# A minibinder against a Bacillaceae serine/threonine kinase

The starting design was a 93-residue minibinder that laid two helices and two strands against a serine/threonine-protein kinase from Bacillaceae. The target sequence may represent just one domain of that protein.

Target: MEDFKSICVTEGIKKVDVIKNPTSFPLIGKGAQGAVFKISSDKCVKICAKPEFAAKEGNVLKIAQESPAIPRLYEVGHNYIIMEYLEGPTLFQYLESGGSYPKN

Starting design: NDELNILIKIVLIQLSLFKGLNPDDEEVQKDADDLEDDVRDIAENLDEEEAEKKIRKKAKKFLKKFDLDDGGYIGIRVKSPDSGEEVIVQFNF

A model of the two together, with the target as the first chain:
């Protein structure tokens, strides 16, 4: 597996900027605190712009793990989070569908 | 109906996670609380078809305001308690 720790992310205006991605892992989403890359068919990694973002989100996800709705959390690292990747529409696409949506 | 209940659960989970990740952002806290109140009021006071349409519209506006309408990456499983049907929706934060 390529080393996702070589991916560099920094804070941007509204969403983070991916400064460097020397891996073949595709970017699947960005937010204000990090960018998420698909590392396998069933796993993704969020690379956070700051270590405290990874710690905060990791803690939220750890507390939420009792819920069957929440993706499985595999690892919280210094500035990254490895979690289950689940394919499906985005929330915005789901809201646009007008009562039609993909099923698991 | 089952579709409205799934929609409500999806929206409320999004709001709960977004608030949890932004605890010191007053605009996030207020707007998320307002939308949650709206969703509950709409579900209690309108026909299911009208409620669904209105909730979708309000939720879309919320996502656009916070730049959450572009992409998604954290898959959330929502299972209907009635049918057992499972929907996966990807959230953005």
């Amino acid at each position: 597996m390529e080393d996702f720790k070589s991916i560099c992310v920094t804070e941007g205006i509204k969403k983070v900027d991916v400064i460097k991605n020397p891996t073949s892992f595709p970017l699947i989403g960005k937010g204000a605190q990090g960018a998420v890359f698909k590392i396998s068919s069933d796993k993704c990694v969020k690379i956070c712009a700051k270590p405290e973002f990874a710690a905060k989100e990791g803690n939220v996800l750890k507390i939420a793990q009792e819920s069957p709705a929440i993706p499985r959390l595999y690892e919280v690292g210094h500035n990254y989070i490895i979690m289950e990747y689940l394919e499906g529409p985005t929330l915005f696409q789901y809201l646009e569908s007008g009562g039609s949506y993909p099923k698991n | 109906n089952d579709e409205l209940n799934i929609l409500i659960k999806i929206v409320l989970i999004q709001l709960s996670l977004f608030k949890g990740l932004n605890p010191d952002d007053e605009e996030v806290q207020k707007d998320a609380d307002d939308l949650e109140d709206d969703v509950r009021d709409i579900a209690e006071n309108l026909d299911e078809e009208e409620a669904e349409k209105k909730i979708r519209k309000k939720a879309k506006k919320f996502l656009k305001k916070f730049d959450l309408d572009d992409g998604g990456y954290i898959g959330i499983r929502v299972k209907s308690p009635d049918s057992g049907e499972e929907v996966i929706v990807q959230f953005n934060f």

Nothing here was measured at the bench: structures and binding changes alike were computed.

The binder's first and third helices gathered around the target helix bearing Leu91, Phe92, Tyr94 and Leu95. Its first strand ran past target Ala69, Ile70 and Pro71, while its second made backbone hydrogen bonds with target Pro89 and Leu91. Each step applied one or more swaps to the working design, the best binder up to that point, and was judged against it.

## The first strand and the loop after helix 1

Step 1 combined G20A+I74H+I76V+N92G. Binder Ile74 had rested on target Pro71 and Met83, and binder Ile76 on target Ala69 and Ile70, while the binder's Gly20 and Asn92 only grazed the surface. Computed binding stayed about level, and the swaps were dropped. The histidine hydrogen-bonded to target Glu57 but left Pro71, and the valine kept only target Ala69. The alanine settled on target Val60, and the glycine had no steady partner. Gains and losses may have cancelled.

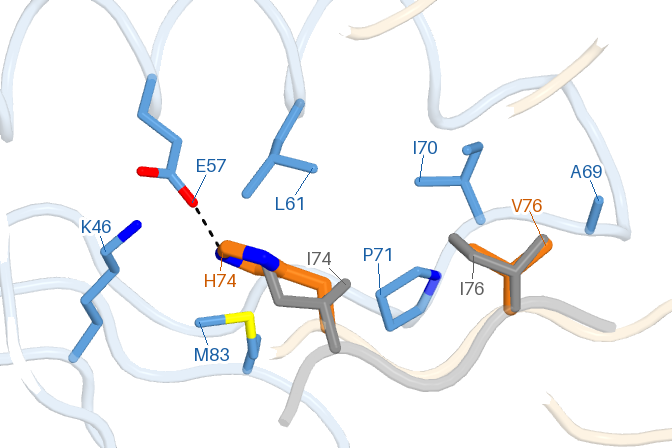
I74H+I76V near target Glu57, Ala69, Pro71 and Met83, with old side chains gray, new ones orange and target residues blue. Throughout, dashed lines are the polar contacts of just the one model drawn; the text goes by what most predictions agree on, which may be fewer bonds.

Step 2, P23D, replaced a loop proline that just brushed target Lys56. The variant was predicted to bind more tightly and became the working design. The aspartate formed a salt bridge with that lysine, and binder Phe93 came against target Glu57. A negative charge near the lysine may have helped, as may freeing the loop from proline's rigid ring.

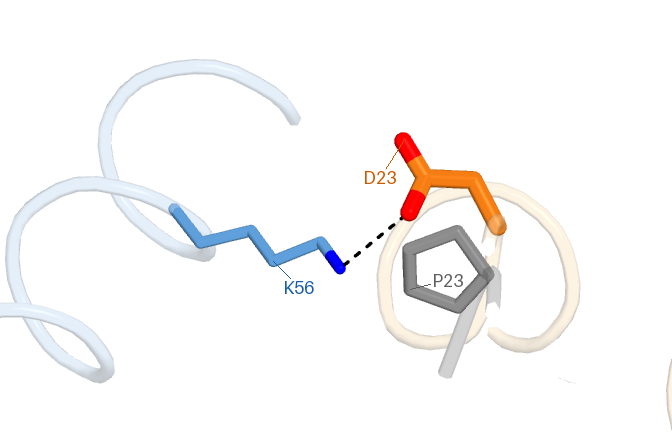
P23D beside target Lys56.

## The helices and the hydrophobic patches

Step 3 made L63M+I76P+F91Y. Binder Leu63 had spanned target Leu91, Phe92 and Leu95; the isoleucine had covered target Ala69 and Ile70, and the phenylalanine had leaned on target Leu91. Computed binding went down. The methionine lost target Leu95, the proline lost target Ile70, and the tyrosine held no lasting contact. Thinner nonpolar packing probably mattered, though no one swap could be blamed.

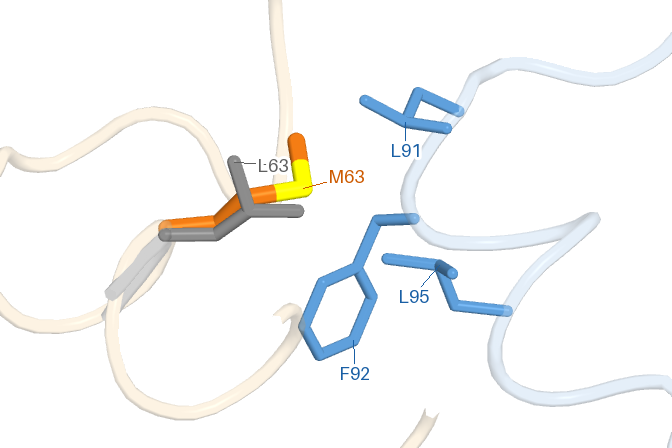
L63M with target Leu91, Phe92 and Leu95.

In step 4, I10F+Q14R+G20A+I74L altered three helix residues that met target Tyr94, Leu91 and, faintly, Lys56 and Val60, along with the strand isoleucine on target Pro71 and Met83. Computed binding went up, and all four were carried forward. The phenylalanine and arginine kept their predecessors' partners, the alanine rested on target Val60, and the leucine exchanged target Met83 for Leu61. Next door, binder Tyr73 gained target Met83 and a hydrogen bond to target Glu57. A closer overall fit was plausible, but the credit belonged to the set.

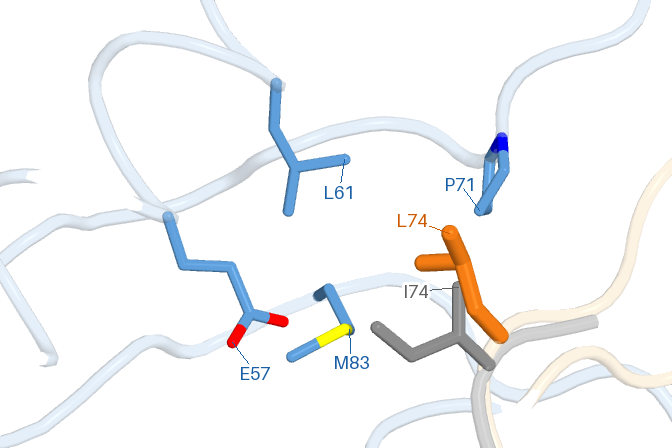
I74L among target Glu57, Leu61, Pro71 and Met83.

Step 5 tried L7P in the first helix, where the leucine skimmed target Tyr94 and Leu95. This design was predicted to bind more weakly. Although the proline lay against target Tyr94, target Leu95 lost binder Ala59 and met binder Val11. Proline lacks the amide hydrogen that a helix uses, so it may have disturbed how the helices sat.

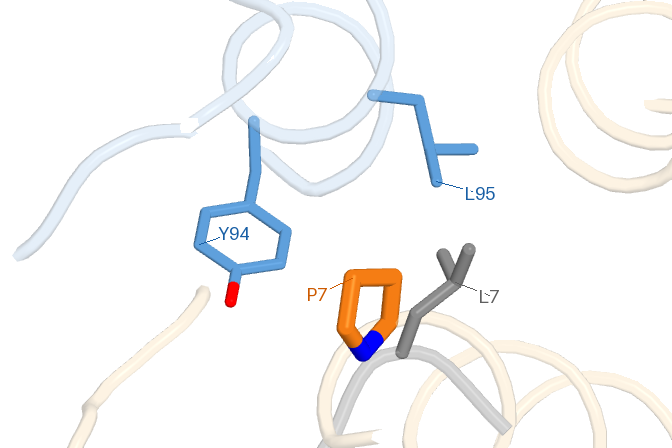
L7P beside target Tyr94 and Leu95.

## The binder's periphery

Step 6, N1G, changed the binder's first residue, which had no stable contact with the target. Computed binding hardly moved, and the asparagine stayed. Glycine was equally unengaged, as might be expected at a free chain end.

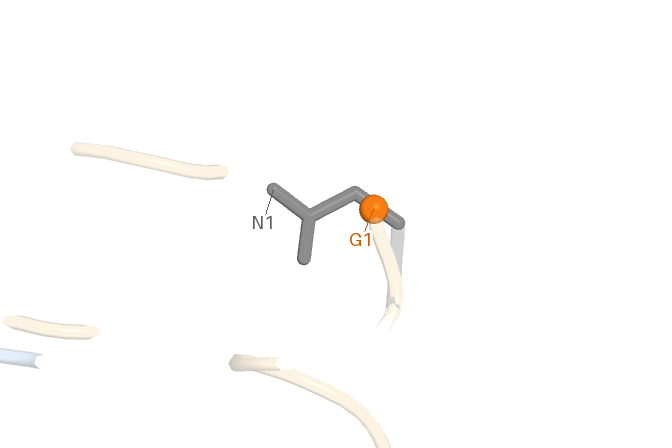
N1G, with no target residue near enough to draw.

Step 7 reversed a charge with R40E, at a second-helix site out of steady contact with the target. Predicted binding was much the same, so the arginine remained. The glutamate found no partner either and was probably too distant to matter.

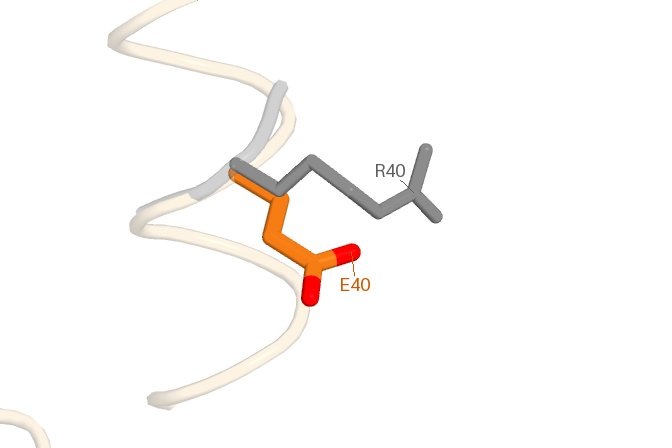
R40E, with no target residue in drawing range.

In step 8, I6T replaced a first-helix isoleucine at the fringe of target Tyr94. The variant was predicted to bind about as well and was not adopted. Threonine touched the ring just as lightly, suggesting that little rested on this side chain.

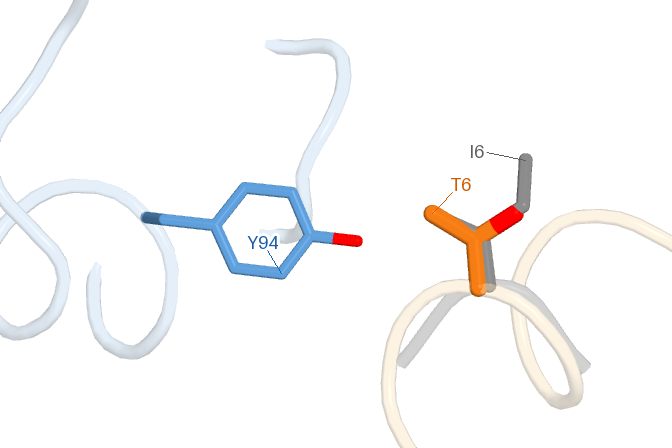
I6T near target Tyr94.

## The first strand and its surroundings

Step 9 introduced I76E where the isoleucine lay on target Ala69. Computed binding went down sharply. The glutamate still reached that alanine, but neighboring binder Arg77 lost its backbone hydrogen bond to it, along with its packing against target Ala69 and Leu86. A charge on this nonpolar patch probably unseated the strand.

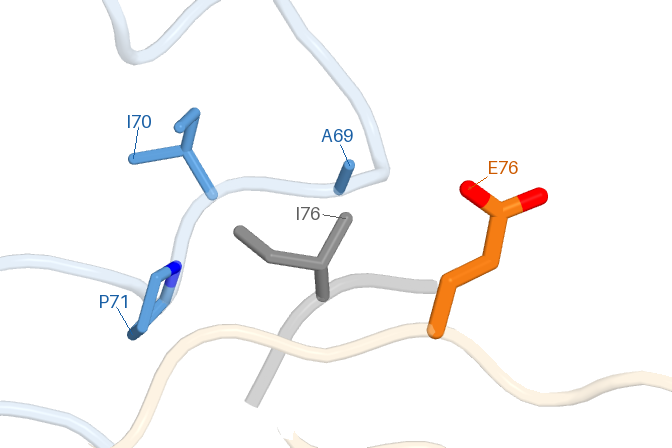
I76E with target Ala69, Ile70 and Pro71.

Step 10, L74H, exchanged the leucine lying against target Leu61 and Pro71. The result was predicted to bind more weakly. Histidine turned to target Lys46 and Met83 and hydrogen-bonded to target Glu57, while binder Tyr73 lost its own bond to that glutamate. The new polar contact apparently did not repay leucine's packing. Histidine had been tolerated in step 1, but there it replaced isoleucine amid other swaps.

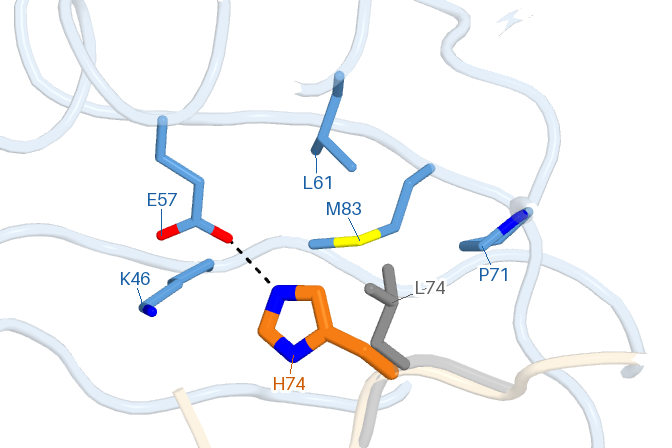
L74H among target Lys46, Glu57, Leu61, Pro71 and Met83.

Step 11 removed a hydroxyl with Y73F. The tyrosine had nestled against target Val36, Lys46 and Met83, with hydrogen bonds to target Lys46 and Glu57. Computed binding was essentially unchanged, and tyrosine was retained. Phenylalanine kept only target Val36, while backbone hydrogen bonds appeared from binder Leu21 to target Lys56 and from binder Phe93 to target Lys46. Either these compensated or the hydroxyl had contributed little.

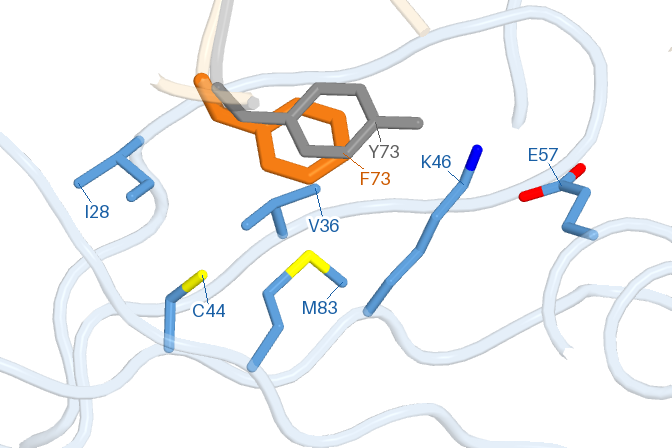
Y73F near target Val36, Lys46, Glu57 and Met83.

In step 12, D23E lengthened the loop residue that paired with target Lys56. Predicted binding held steady, and the aspartate stayed. Glutamate scarcely reached the lysine, so the gain in step 2 may have owed more to removing proline, or to nearby negative charge, than to a precise salt bridge.

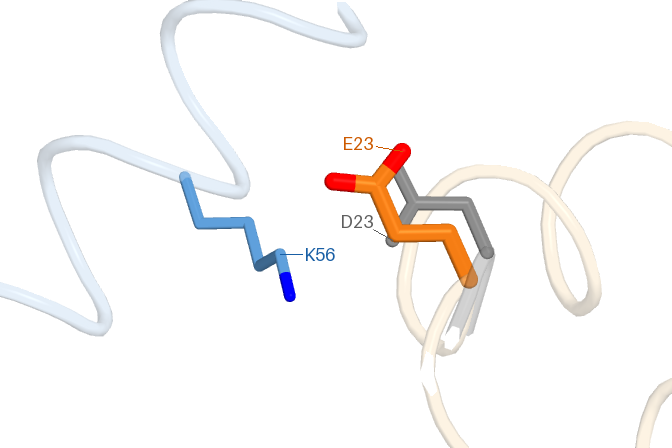
D23E beside target Lys56.

Step 13 joined L74N+I76V+F91L. The old leucine had touched target Leu61 and Pro71, the isoleucine target Ala69, and the phenylalanine target Leu91. Computed binding went down. Like histidine before it, the asparagine took over binder Tyr73's hydrogen bond to target Glu57 and abandoned the leucine's partners. The valine made only glancing contacts, while the new leucine still met target Leu91. Looser packing along the first strand was a likely cause.

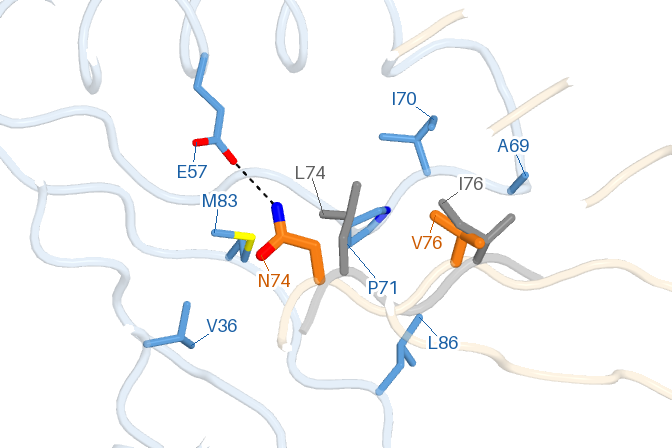
L74N+I76V near target Glu57, Ala69, Pro71 and Met83.

Step 14 made L17Y+A20D+Y73I+R77Y. The two helix residues had contacted target Ile70 and Val60, respectively. Binder Tyr73 had bonded to target Lys46 and Glu57, and binder Arg77 had held target Ala69 and Leu86 and formed a salt bridge with target Glu84. The design was predicted to bind far more weakly. Binder Tyr17 shifted to target Glu57, Val60 and Leu61, the aspartate sat against nonpolar target Val60, and the isoleucine moved to target Ile28 and Tyr85. Binder Tyr77 was nearly detached. Losing the arginine's anchorage and placing a charge on valine could both have contributed.

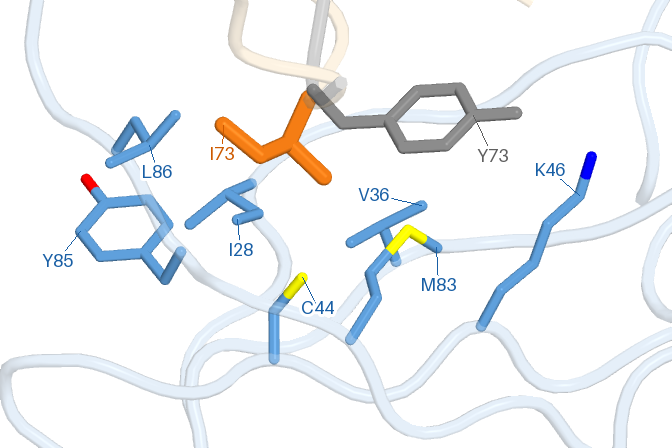
Y73I with target Ile28, Val36, Lys46 and Tyr85.

Step 15 brought L21R+A59L+Y73F+F93L. Binder Leu21 had covered target Lys56, Glu57 and Val60, and binder Ala59 had met target Leu95. The tyrosine had bonded to target Glu57 and Lys46, and the terminal phenylalanine had brushed that lysine. Computed binding went down steeply. The arginine made only faint contacts, binder Leu59 met target Phe92, binder Phe73 lay on target Gly29 and Val36, and binder Leu93 reached target Glu57. The binder's Phe10, Arg14 and Arg56 all lost contacts with the target helix. Since Y73F alone had been neutral, added bulk at binder position 59 or charge at 21 may have displaced the helices.

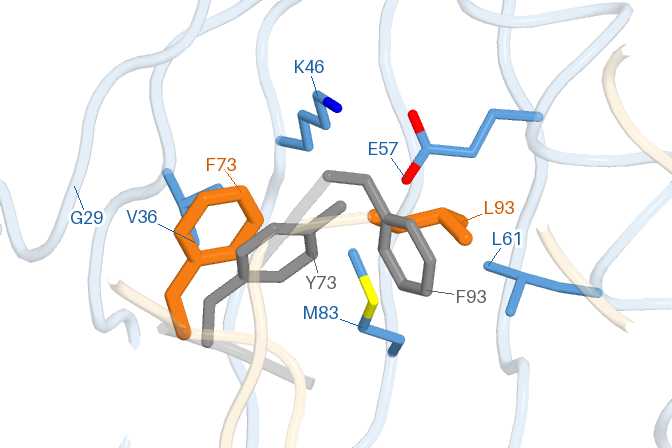
Y73F+F93L near target Gly29, Val36, Lys46 and Glu57.

Step 16 tested I76P alone, replacing the isoleucine on target Ala69. This variant was predicted to bind much more weakly. Proline kept that contact, yet binder Tyr73 lost target Val36 and its hydrogen bond to target Lys46, and binder Leu74 lost target Leu61. The ring probably bent the strand and pulled these neighbors out of place.

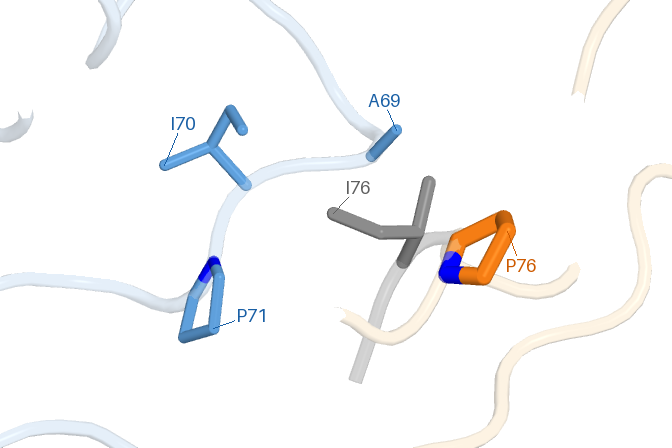
I76P with target Ala69, Ile70 and Pro71.

## The loops, the C-terminus and helix 3

Step 17 combined L46E+P81E+F93L. Neither of the first two loop residues had a steady target partner, and the phenylalanine only grazed target Lys46. Computed binding went up, and the trio entered the working design. The glutamates made no lasting contact, the new leucine lay against target Glu57, and binder Leu63 regained target Leu95. Better packing or a change in overall charge may have helped. F93L was never tested alone and had also been present in step 15.

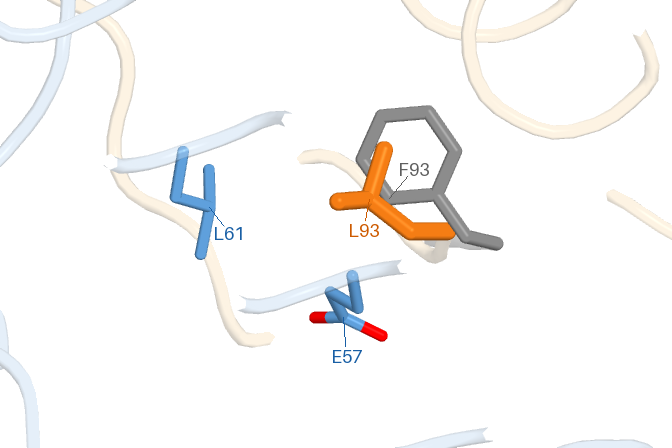
F93L beside target Glu57 and Leu61.

In step 18, L63Y replaced the leucine spanning target Leu91, Phe92 and Leu95. The design was predicted to bind more weakly. Tyrosine kept the first two but missed the third, as methionine had, suggesting that leucine's compact, branched shape suited this patch.

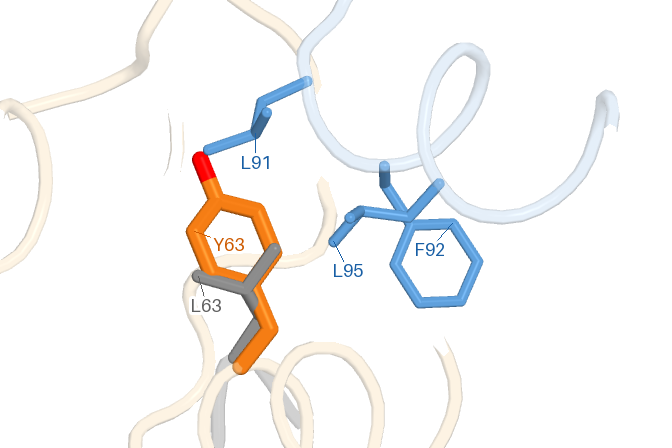
L63Y with target Leu91, Phe92 and Leu95.

Step 19 made L17M+D70S+R77E+L93V. The two leucines had rested on target Ile70 and Glu57, and the aspartate and arginine had formed salt bridges with target Lys15 and Glu84, respectively. Computed binding went down by a wide margin. The bridges vanished, and the methionine and valine hardly reached the target. Binder Glu77 kept only the backbone hydrogen bond to target Ala69. Repulsion from target Glu84 may have added to the other losses.

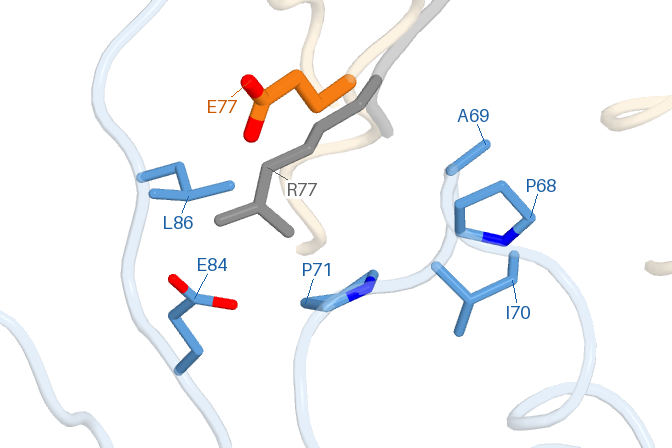
R77E near target Ala69, Glu84 and Leu86.

## What the target asked of a binder

The best design came from step 17 and carried I10F+Q14R+G20A+P23D+L46E+I74L+P81E+F93L. It was predicted to bind far more tightly than the start, with a confidently modelled interface.

Final design: NDELNILIKFVLIRLSLFKALNDDDEEVQKDADDLEDDVRDIAENEDEEEAEKKIRKKAKKFLKKFDLDDGGYLGIRVKSEDSGEEVIVQFNL

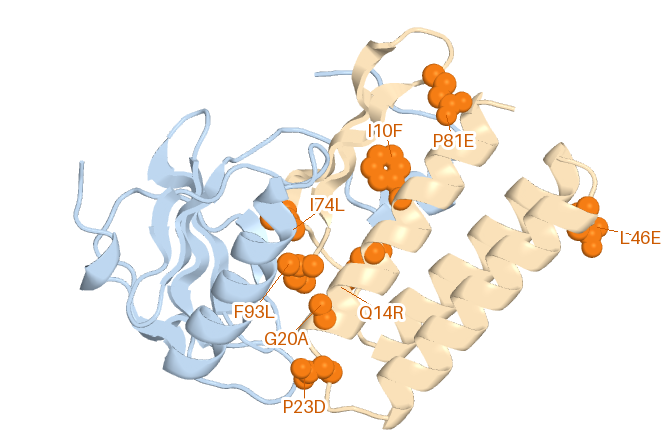
The final complex, with the target pale blue, the binder pale orange and side chains that differ from the start as orange spheres.

The predictions favored an undistorted first strand with nonpolar side chains: binder Leu74 on target Leu61 and Pro71, and binder Ile76 on target Ala69 and Ile70. They also favored binder Leu63 against target Leu91, Phe92 and Leu95. Single swaps supported each of these choices, as well as an acidic residue in place of proline at binder position 23. Binder position 73 accepted either tyrosine or phenylalanine.

Grouped swaps gave less certain support to binder Arg77 opposite target Glu84, binder Asp70 opposite target Lys15, leucines at binder positions 17, 21 and 93, and a small residue at 59. The backbone pairing of binder Gln90 with target Pro89 and Leu91 was present at start and finish but was never probed directly.

The predictions disfavored proline within the contacting helix or strand, a negative charge at binder position 76, a polar replacement for the leucine at 74, and tyrosine at 63. On this surface, a new hydrogen bond was not predicted to improve binding when it came at the cost of nonpolar packing.